Student: The target is a bacterial DUF86 domain-containing protein: MSEERILLDYLNDIFESITDIREFISGISREDFFRDKKTIKAVVKSLEVIGEAAGKIPHDVREIYSEIPWQDTIAMRNRLTHEYFGVDLDIIWQTIEEDLPPLEKTVKRMIEEKA

The starting nanobody, numbered sequentially like the target, is: QVQLVESGGGSVQAGGSLRLSCAASGNLSSFHYVGWFRQAPGKEREGVAALNTKNGRTYYADSVKGRFTVSLDNAKNTVYLQMNSLKPEDTALYYCAALEYLGKKPTLLSPVREYWGQGTQVTVSA

Predicted complex (target, then binder):
């Protein structure tokens, strides 16, 4: 399996997971999200996939796209795996609002440049 | 720098209760989360209960909901875990932990610093 195909698989996992999160929360408020246990679990699972896939991106690729905070993105999976119950829903919501859009933009550019 | 010291562990019969305490040398309100984890022999460490120090919201593992209660006493700078209706499956080493988010905004991608206690043993006999 080529190195480029493997990289594109992981980049697509990240991109699709961000797209899924946007779809899951489409049309709902922050307060609706806090009361929606099913949607919360789906969002958390998608965030875990993002962290897992980020951890599989080669180091030399990470250095080229340094605007992504790779170490913190990768560490997210450990925070969620160890601490879902201890992560404030406000923090999850802020992550969706603040961190996912710039991550999506860069990952989309990475996919386009490797395609 | 910050020390967390657990106490209140011990042995108890199934159905019994225990109250764990976690005293901090630093101000617990300066952390975003404080809470409890446990690790049974041969198993991975798992989260049990946590409290957001800024808004008081609590979180529980599904396996302990309705039986365990986490609380914070700001005056005593102490976090508690009240454990009721204990089961043999609750047997584990229980750790207190605190999380400090280091960025301007606490998000999952913000750098975080973790502080851990040494643990207190809880043993539940059938």
């Amino acid at each position: 399996m080529s190195e480029e195909r493997i990289l594109l698989d992981y980049l697509n996992d990240i991109f699709e997971s961000i797209t899924d999160i946007r779809e899951f929360i489409s049309g709902i408020s922050r307060e609706d999200f806090f009361r929606d246990k099913k949607t919360i679990k789906a969002v958390v699972k998608s965030l875990e996939v993002i962290g897992e896939a980020a951890g599989k991106i080669p180091h030399d690729v990470r250095e080229i796209y340094s605007e992504i905070p790779w170490q913190d993105t990768i560490a997210m999976r450990n925070r969620l795996t160890h601490e879902y119950f201890g992560v404030d829903l406000d923090i999850i919501w802020q992550t969706i609002e603040e961190d996912l859009p710039p991550l999506e933009k860069t990952v989309k550019r990475m996919i386009e440049e490797k395609a | 720098q910050v020390q967390l010291v657990e106490s209140g562990g011990g042995s108890v019969q199934a159905g019994g209760s225990l109250r764990l305490s976690c005293a901090a040398s630093g101000n617990l309100s300066s952390f975003h989360y404080v809470g409890w984890f446990r690790q049974a022999p041969g198993k991975e460490r798992e989260g049990v209960a946590a409290l957001n120090t800024k808004n008081g919201r609590t979180y529980y593992a599904d396996s302990v909901k309705g039986r365990f209660t986490v609380s914070l006493d700001n005056a005593k700078n102490t976090v508690y875990l009240q454990m009721n209706s204990l089961k043999p499956e609750d047997t584990a080493l229980y750790y207190c932990a605190a999380l400090e988010y280091l960025g301007k905004k606490p998000t999952l991608l913000s750098p975080v610093r973790e502080y851990w206690g040494q643990g207190t043993q809880v043993t539940v006999s059938a």

All structures and binding effects here are predictions, as none of these binders has been made or tested.

The first trial is L99P, at a CDR3 leucine with no steady target contact. What happens?

Tutor: Predicted binding is unchanged, so the starting design remains the running best. Proline makes no steady contact either, and losses elsewhere, including binder A50 against target F85, carry no evident cost.

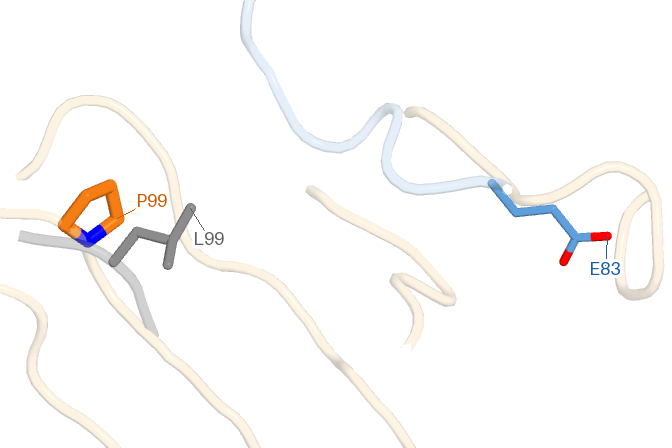
L99P beside target E83, with the old side chain gray, the new one orange and target residues blue. In every panel, a dashed line is a polar contact in that particular model; the text counts only contacts that most of the models share.

Student: CDR3's Y101 rests against target I91. What does Y101N do?

Tutor: It underperforms badly in silico. The variant has no reliable modelled placement on the target, so its contacts cannot be read. Possibly a small polar amide is a poor neighbor for the hydrophobic I91.

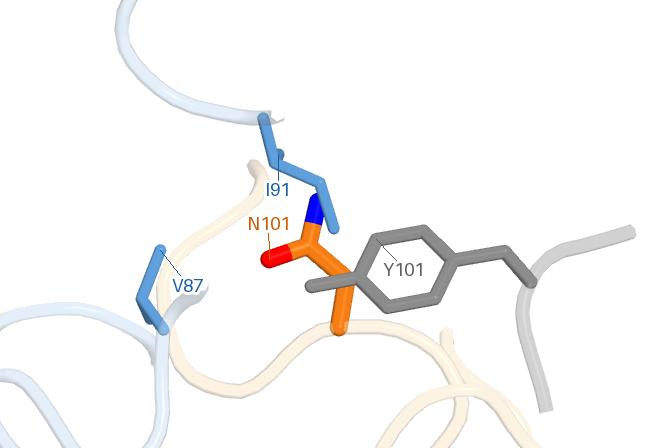
Y101N laid onto the earlier design's pose, with target V87 and I91.

Student: What about L99N, at the leucine that lacks a steady partner?

Tutor: It is predicted to be harmless, but is not kept. Asparagine finds no partner either. Binder H32 replaces Y33 against target I91, while binder R57 and Y59 lose polar links to target D90 and D88.

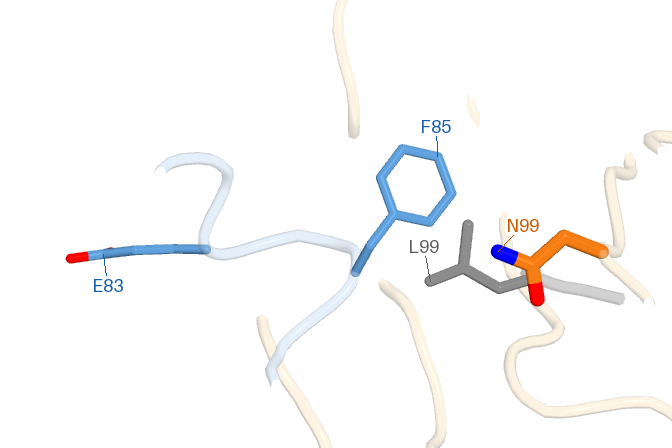
L99N with target E83 and F85.

Student: And Y101V, replacing the tyrosine that touches target I91?

Tutor: Predicted binding is about the same, and tyrosine stays. Valine has no steady contact, and binder K105 shifts from target E98 to Q94. The ring therefore seems dispensable here. Valine's nonpolar character may be why it fares better than asparagine.

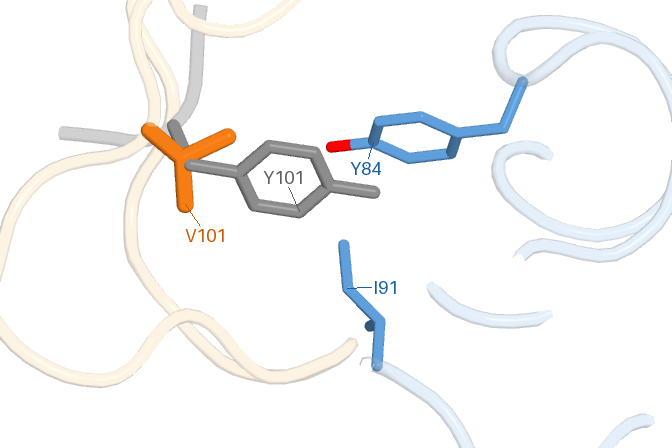
Y101V with target Y84 and I91.

Student: E114 in CDR3 sits near target E83, another negative charge. How does E114F fare?

Tutor: It outperforms the starting design in silico and becomes the running best. Phenylalanine lies against target Y84 and F85. The change probably both relieves charge repulsion and gives those loop aromatics a hydrophobic partner, though this trial cannot separate the two effects.

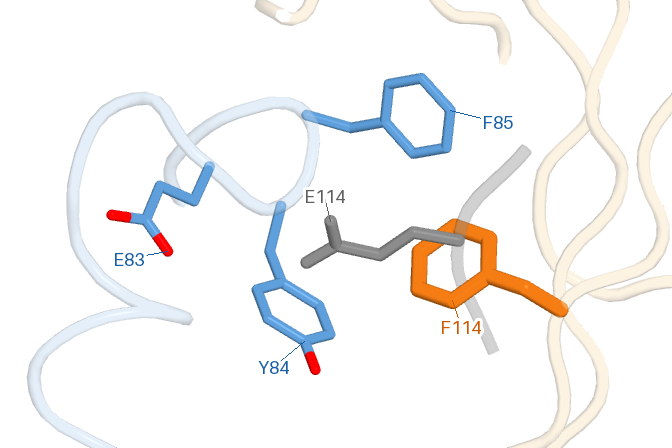
E114F with target E83, Y84 and F85.

Student: CDR3's L108 nestles among target M76, L80, I91 and T95, its backbone hydrogen-bonded to R79 and T95. What comes of L108V?

Tutor: Predicted binding is reduced. Valine keeps the backbone bonds and most of the packing but loses I91, and binder V112 leaves target R79. The shorter side chain likely fills this hydrophobic pocket between helices less completely.

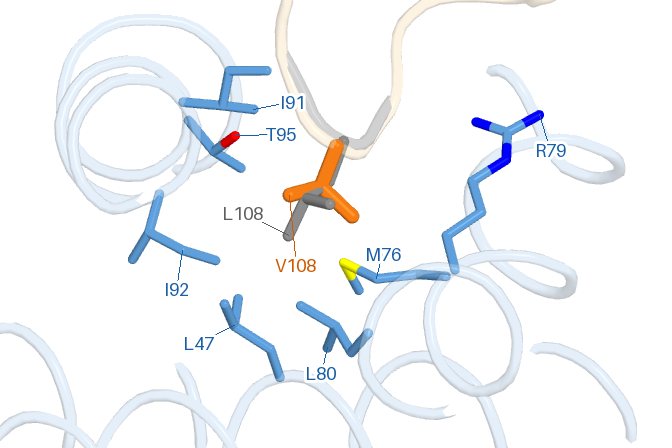
L108V with target M76, R79, L80, I91 and T95.

Student: In the running best, CDR1's Y33 touches target F85 and D88 and hydrogen-bonds to D88. What about Y33K?

Tutor: Predicted binding is improved, so Y33K is carried forward with E114F. Lysine forms a salt bridge with D88 and hydrogen-bonds to the target backbone at Y84, F85 and G86. Its flexible, positively charged tip seems well matched to a loop offering both an acid and backbone carbonyls. Binder H32 and N52 also gain hydrogen bonds to target D90, while binder N55 loses its own.

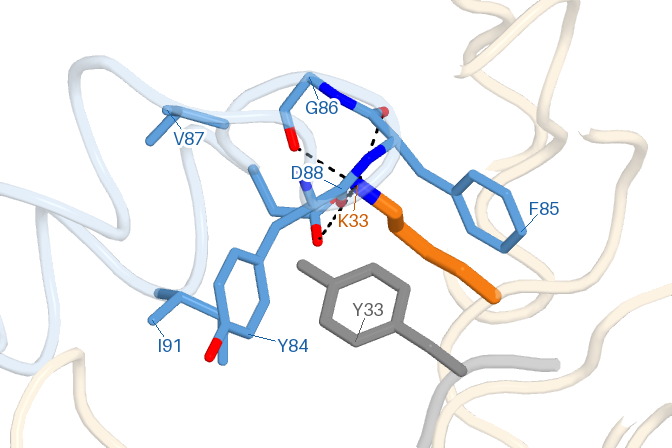
Y33K with target Y84, F85, G86 and D88.

Student: R57 in CDR2 now leans on target L89. Does R57S matter?

Tutor: It comes out level in silico, and arginine stays. Serine has no steady target contact, and binder K33 loses its bond to target G86. The contact with L89 apparently contributes little.

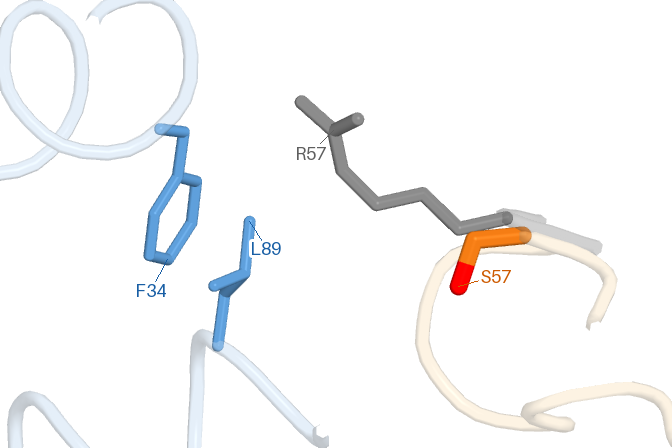
R57S with target F34 and L89.

Student: CDR3's S110 hydrogen-bonds through its backbone to target R79. What is the effect of S110Y?

Tutor: It is predicted to be very harmful. The backbone bond survives, but binder H32 and N52 lose their bonds to target D90, and binder L109 leaves target T73. Tyrosine adds no contact, and its bulk may shift how the nanobody sits, although the local contacts do not explain so large a drop.

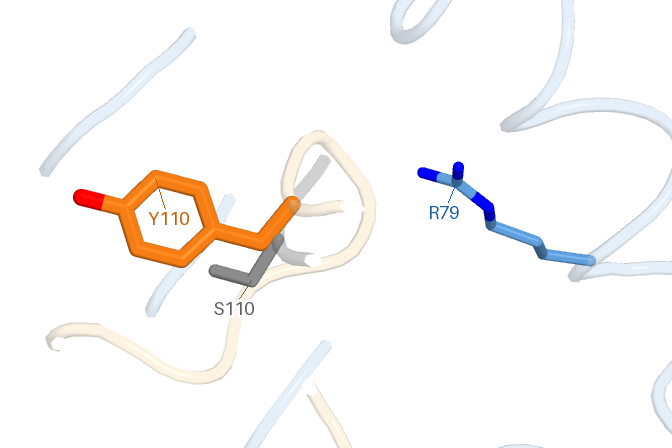
S110Y with target R79.

Student: Binder Y101 still rests on target I91. How does Y101T compare with the running best?

Tutor: It underperforms in silico. Threonine makes no steady contact, binder K33 loses its salt bridge to target D88, and binder H32 and N52 let go of target D90. Since valine is tolerated and asparagine is not, small polar residues may suit this position poorly, though those trials use an earlier design.

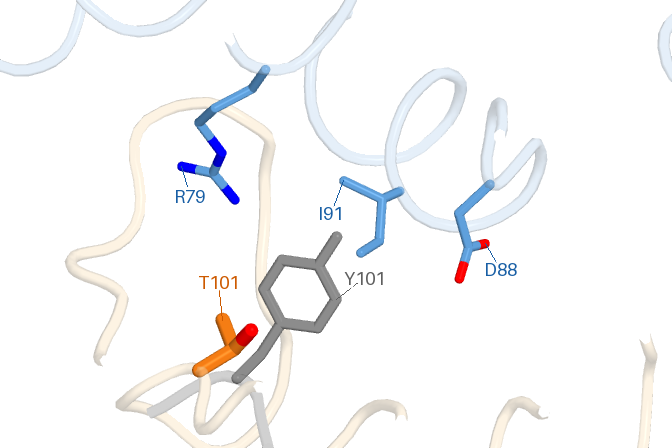
Y101T with target R79, D88 and I91.

Student: A97, at the base of CDR3, touches target F85. What happens with A97Y?

Tutor: The change is predicted to be helpful and joins Y33K/E114F in the running best. Tyrosine hydrogen-bonds to the backbone of target Y84, and binder Y101 now packs against Y84 too. Reaching that backbone with a long, hydroxyl-tipped side chain plausibly outweighs some lost packing on target F85 and M76.

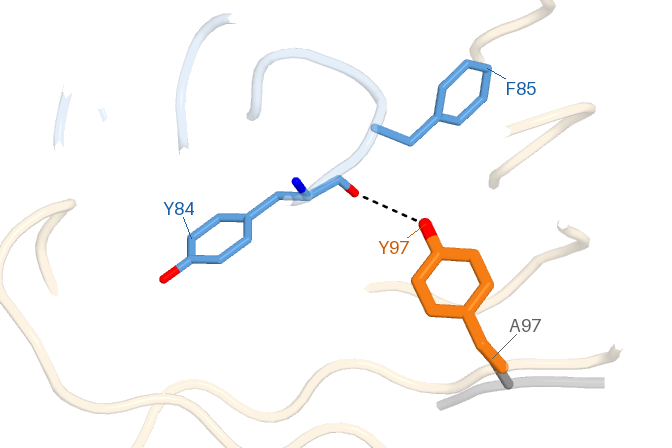
A97Y with target Y84 and F85.

Student: What about L108E, at the binder leucine surrounded by target M76, L80, I91 and T95?

Tutor: Predicted binding is sharply reduced. Glutamate keeps the backbone bonds, exchanges target L80 for I92 and even forms a salt bridge with target R79. That probably cannot repay the cost of stripping water from a charge in a hydrophobic pocket. Together with valine, it suggests that the site needs both reach and nonpolar character.

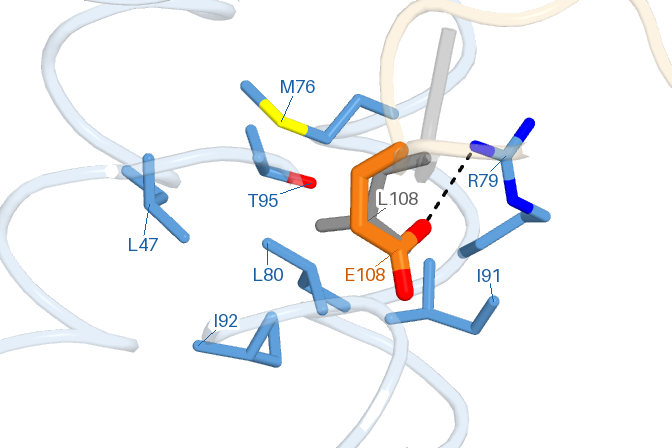
L108E with target M76, R79, L80, I91, I92 and T95.

Student: CDR2's N52 hydrogen-bonds to target D88 and D90. What does N52D do?

Tutor: It is predicted to be harmful. Aspartate puts a negative charge near both acids in place of those bonds, and binder H32 also loses its bond to D90. The shape hardly differs, so the likely cause is trading a hydrogen-bond donor for a repelling charge.

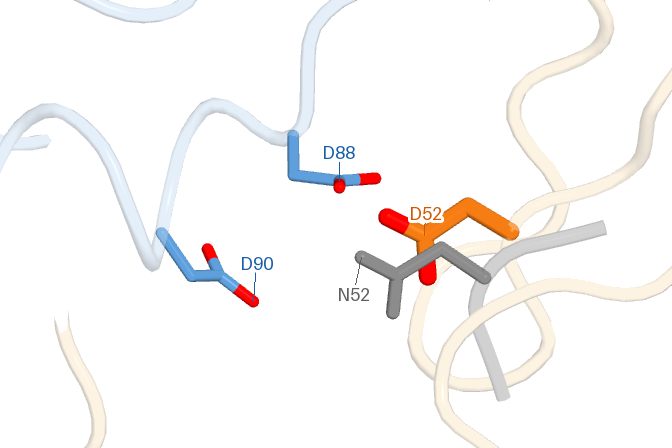
N52D with target D88 and D90.

Student: H32 in CDR1 hydrogen-bonds to target D90 and touches I91. How does H32E turn out?

Tutor: It underperforms by a wide margin in silico. Glutamate loses both contacts and sits near target D88, while binder K33, N52 and Y59 lose bonds to target Y84, D90 and V87, respectively. Some contacts appear elsewhere, but repulsion from this acidic patch seems to dominate.

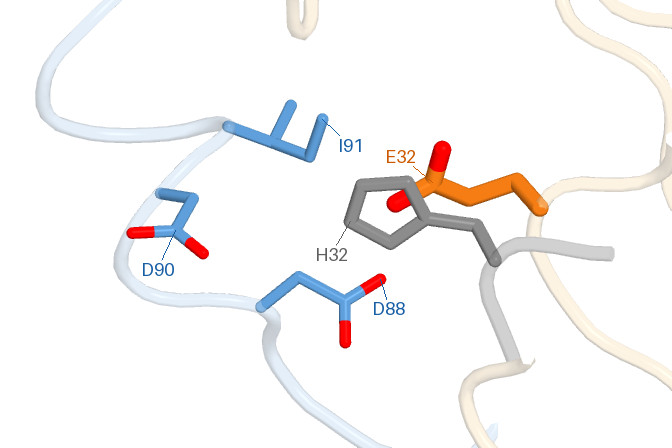
H32E with target D88, D90 and I91.

Student: CDR3's L109 lies against target D72, T73 and D99. And L109F?

Tutor: Predicted binding is unchanged, so leucine stays. Phenylalanine keeps those neighbors and adds target P69 and M76, a reminder that touching more of the target need not improve a design.

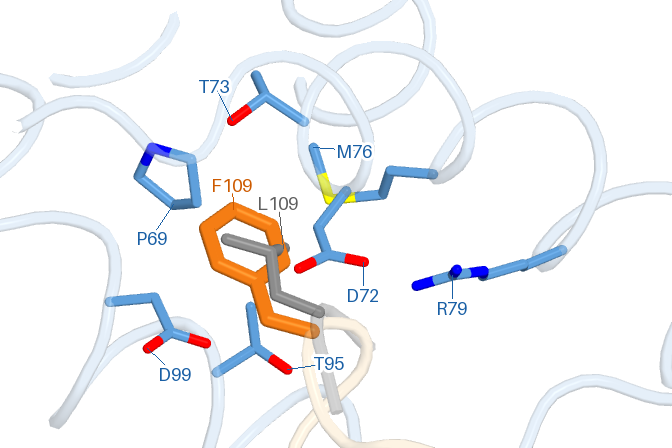
L109F with target P69, D72, T73, M76 and D99.

Student: Binder L99 now touches target Y84. What follows from L99S?

Tutor: Predicted binding is reduced. Serine has no steady contact, and binder Y97 and Y101 both lose their hold on Y84. Proline and asparagine are tolerated in the starting design, where this position has no partner, so the leucine probably matters once it belongs to the cluster around Y84.

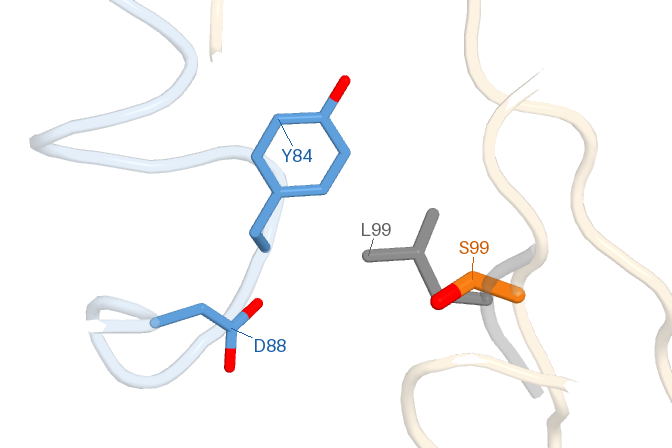
L99S with target Y84 and D88.

Student: A50 in CDR2 sits against target F85. What about A50L?

Tutor: It is predicted to be strongly harmful. Leucine still touches F85, but the binder's framework residue F37 no longer does, and binder K33 loses its bonds to the backbone of target Y84 and F85. Alanine likely leaves room for the target's ring, whereas leucine crowds it out of place.

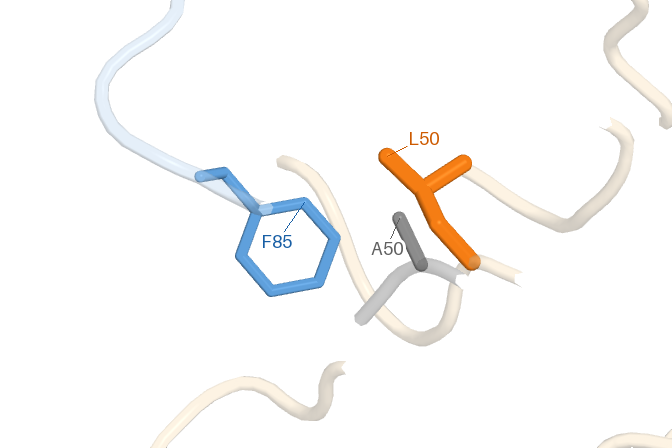
A50L with target F85.

Student: How does L109R fare, at the binder leucine beside target D72, T73 and D99?

Tutor: It matches the running best in silico and is not adopted. Arginine keeps those neighbors, reaches target P69 and M76, hydrogen-bonds to T73 and forms a salt bridge with D99. The cost of desolvating and ordering it may cancel these gains. With leucine, phenylalanine and arginine all comparable, the position appears permissive.

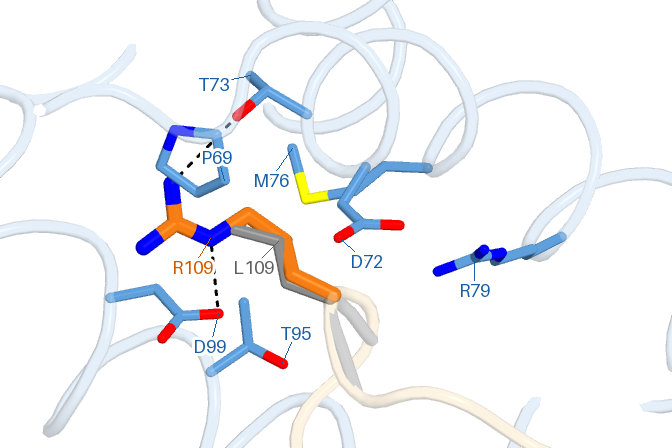
L109R with target P69, D72, T73, M76 and D99.

Student: Which design is best overall?

Tutor: The one carrying Y33K/A97Y/E114F, which far outperforms the start in silico and has a confidently predicted interface. Its sequence is: QVQLVESGGGSVQAGGSLRLSCAASGNLSSFHKVGWFRQAPGKEREGVAALNTKNGRTYYADSVKGRFTVSLDNAKNTVYLQMNSLKPEDTALYYCYALEYLGKKPTLLSPVRFYWGQGTQVTVSA

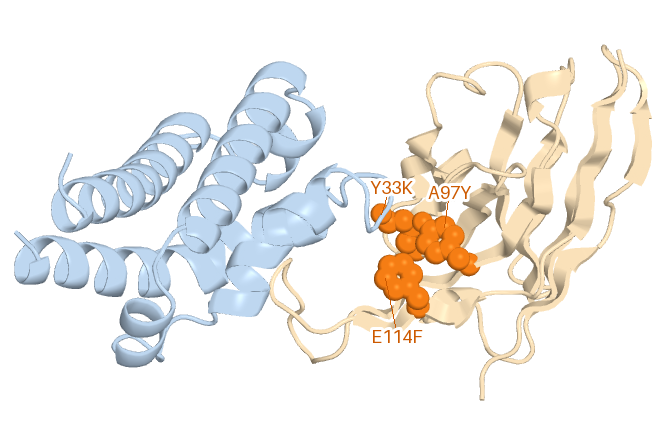
The final complex, with the target pale blue, the binder pale orange and the side chains of Y33K/A97Y/E114F as orange spheres.

Student: What does this target want from a binder?

Tutor: The predictions favor a close fit to the target stretch from E83 to D90. Its acids and backbone suit positive charge and hydrogen-bond donors: lysine at binder position 33, histidine at 32, asparagine at 52 and tyrosine at 97. Its aromatics suit hydrophobic company, with binder F114, L99 and Y101 around target Y84, and binder F37 and a small A50 against target F85.

On the target's helices, the predictions favor leucine at binder position 108, filling the pocket of M76, L80, I91 and T95. Binder positions 57 and 109 look more forgiving.

They argue against acidic side chains at binder positions 32, 52 and 114, a shorter or acidic one at 108, and bulk at 50 or 110. Small polar residues are also disfavored at 101, and at 99 once it packs against target Y84.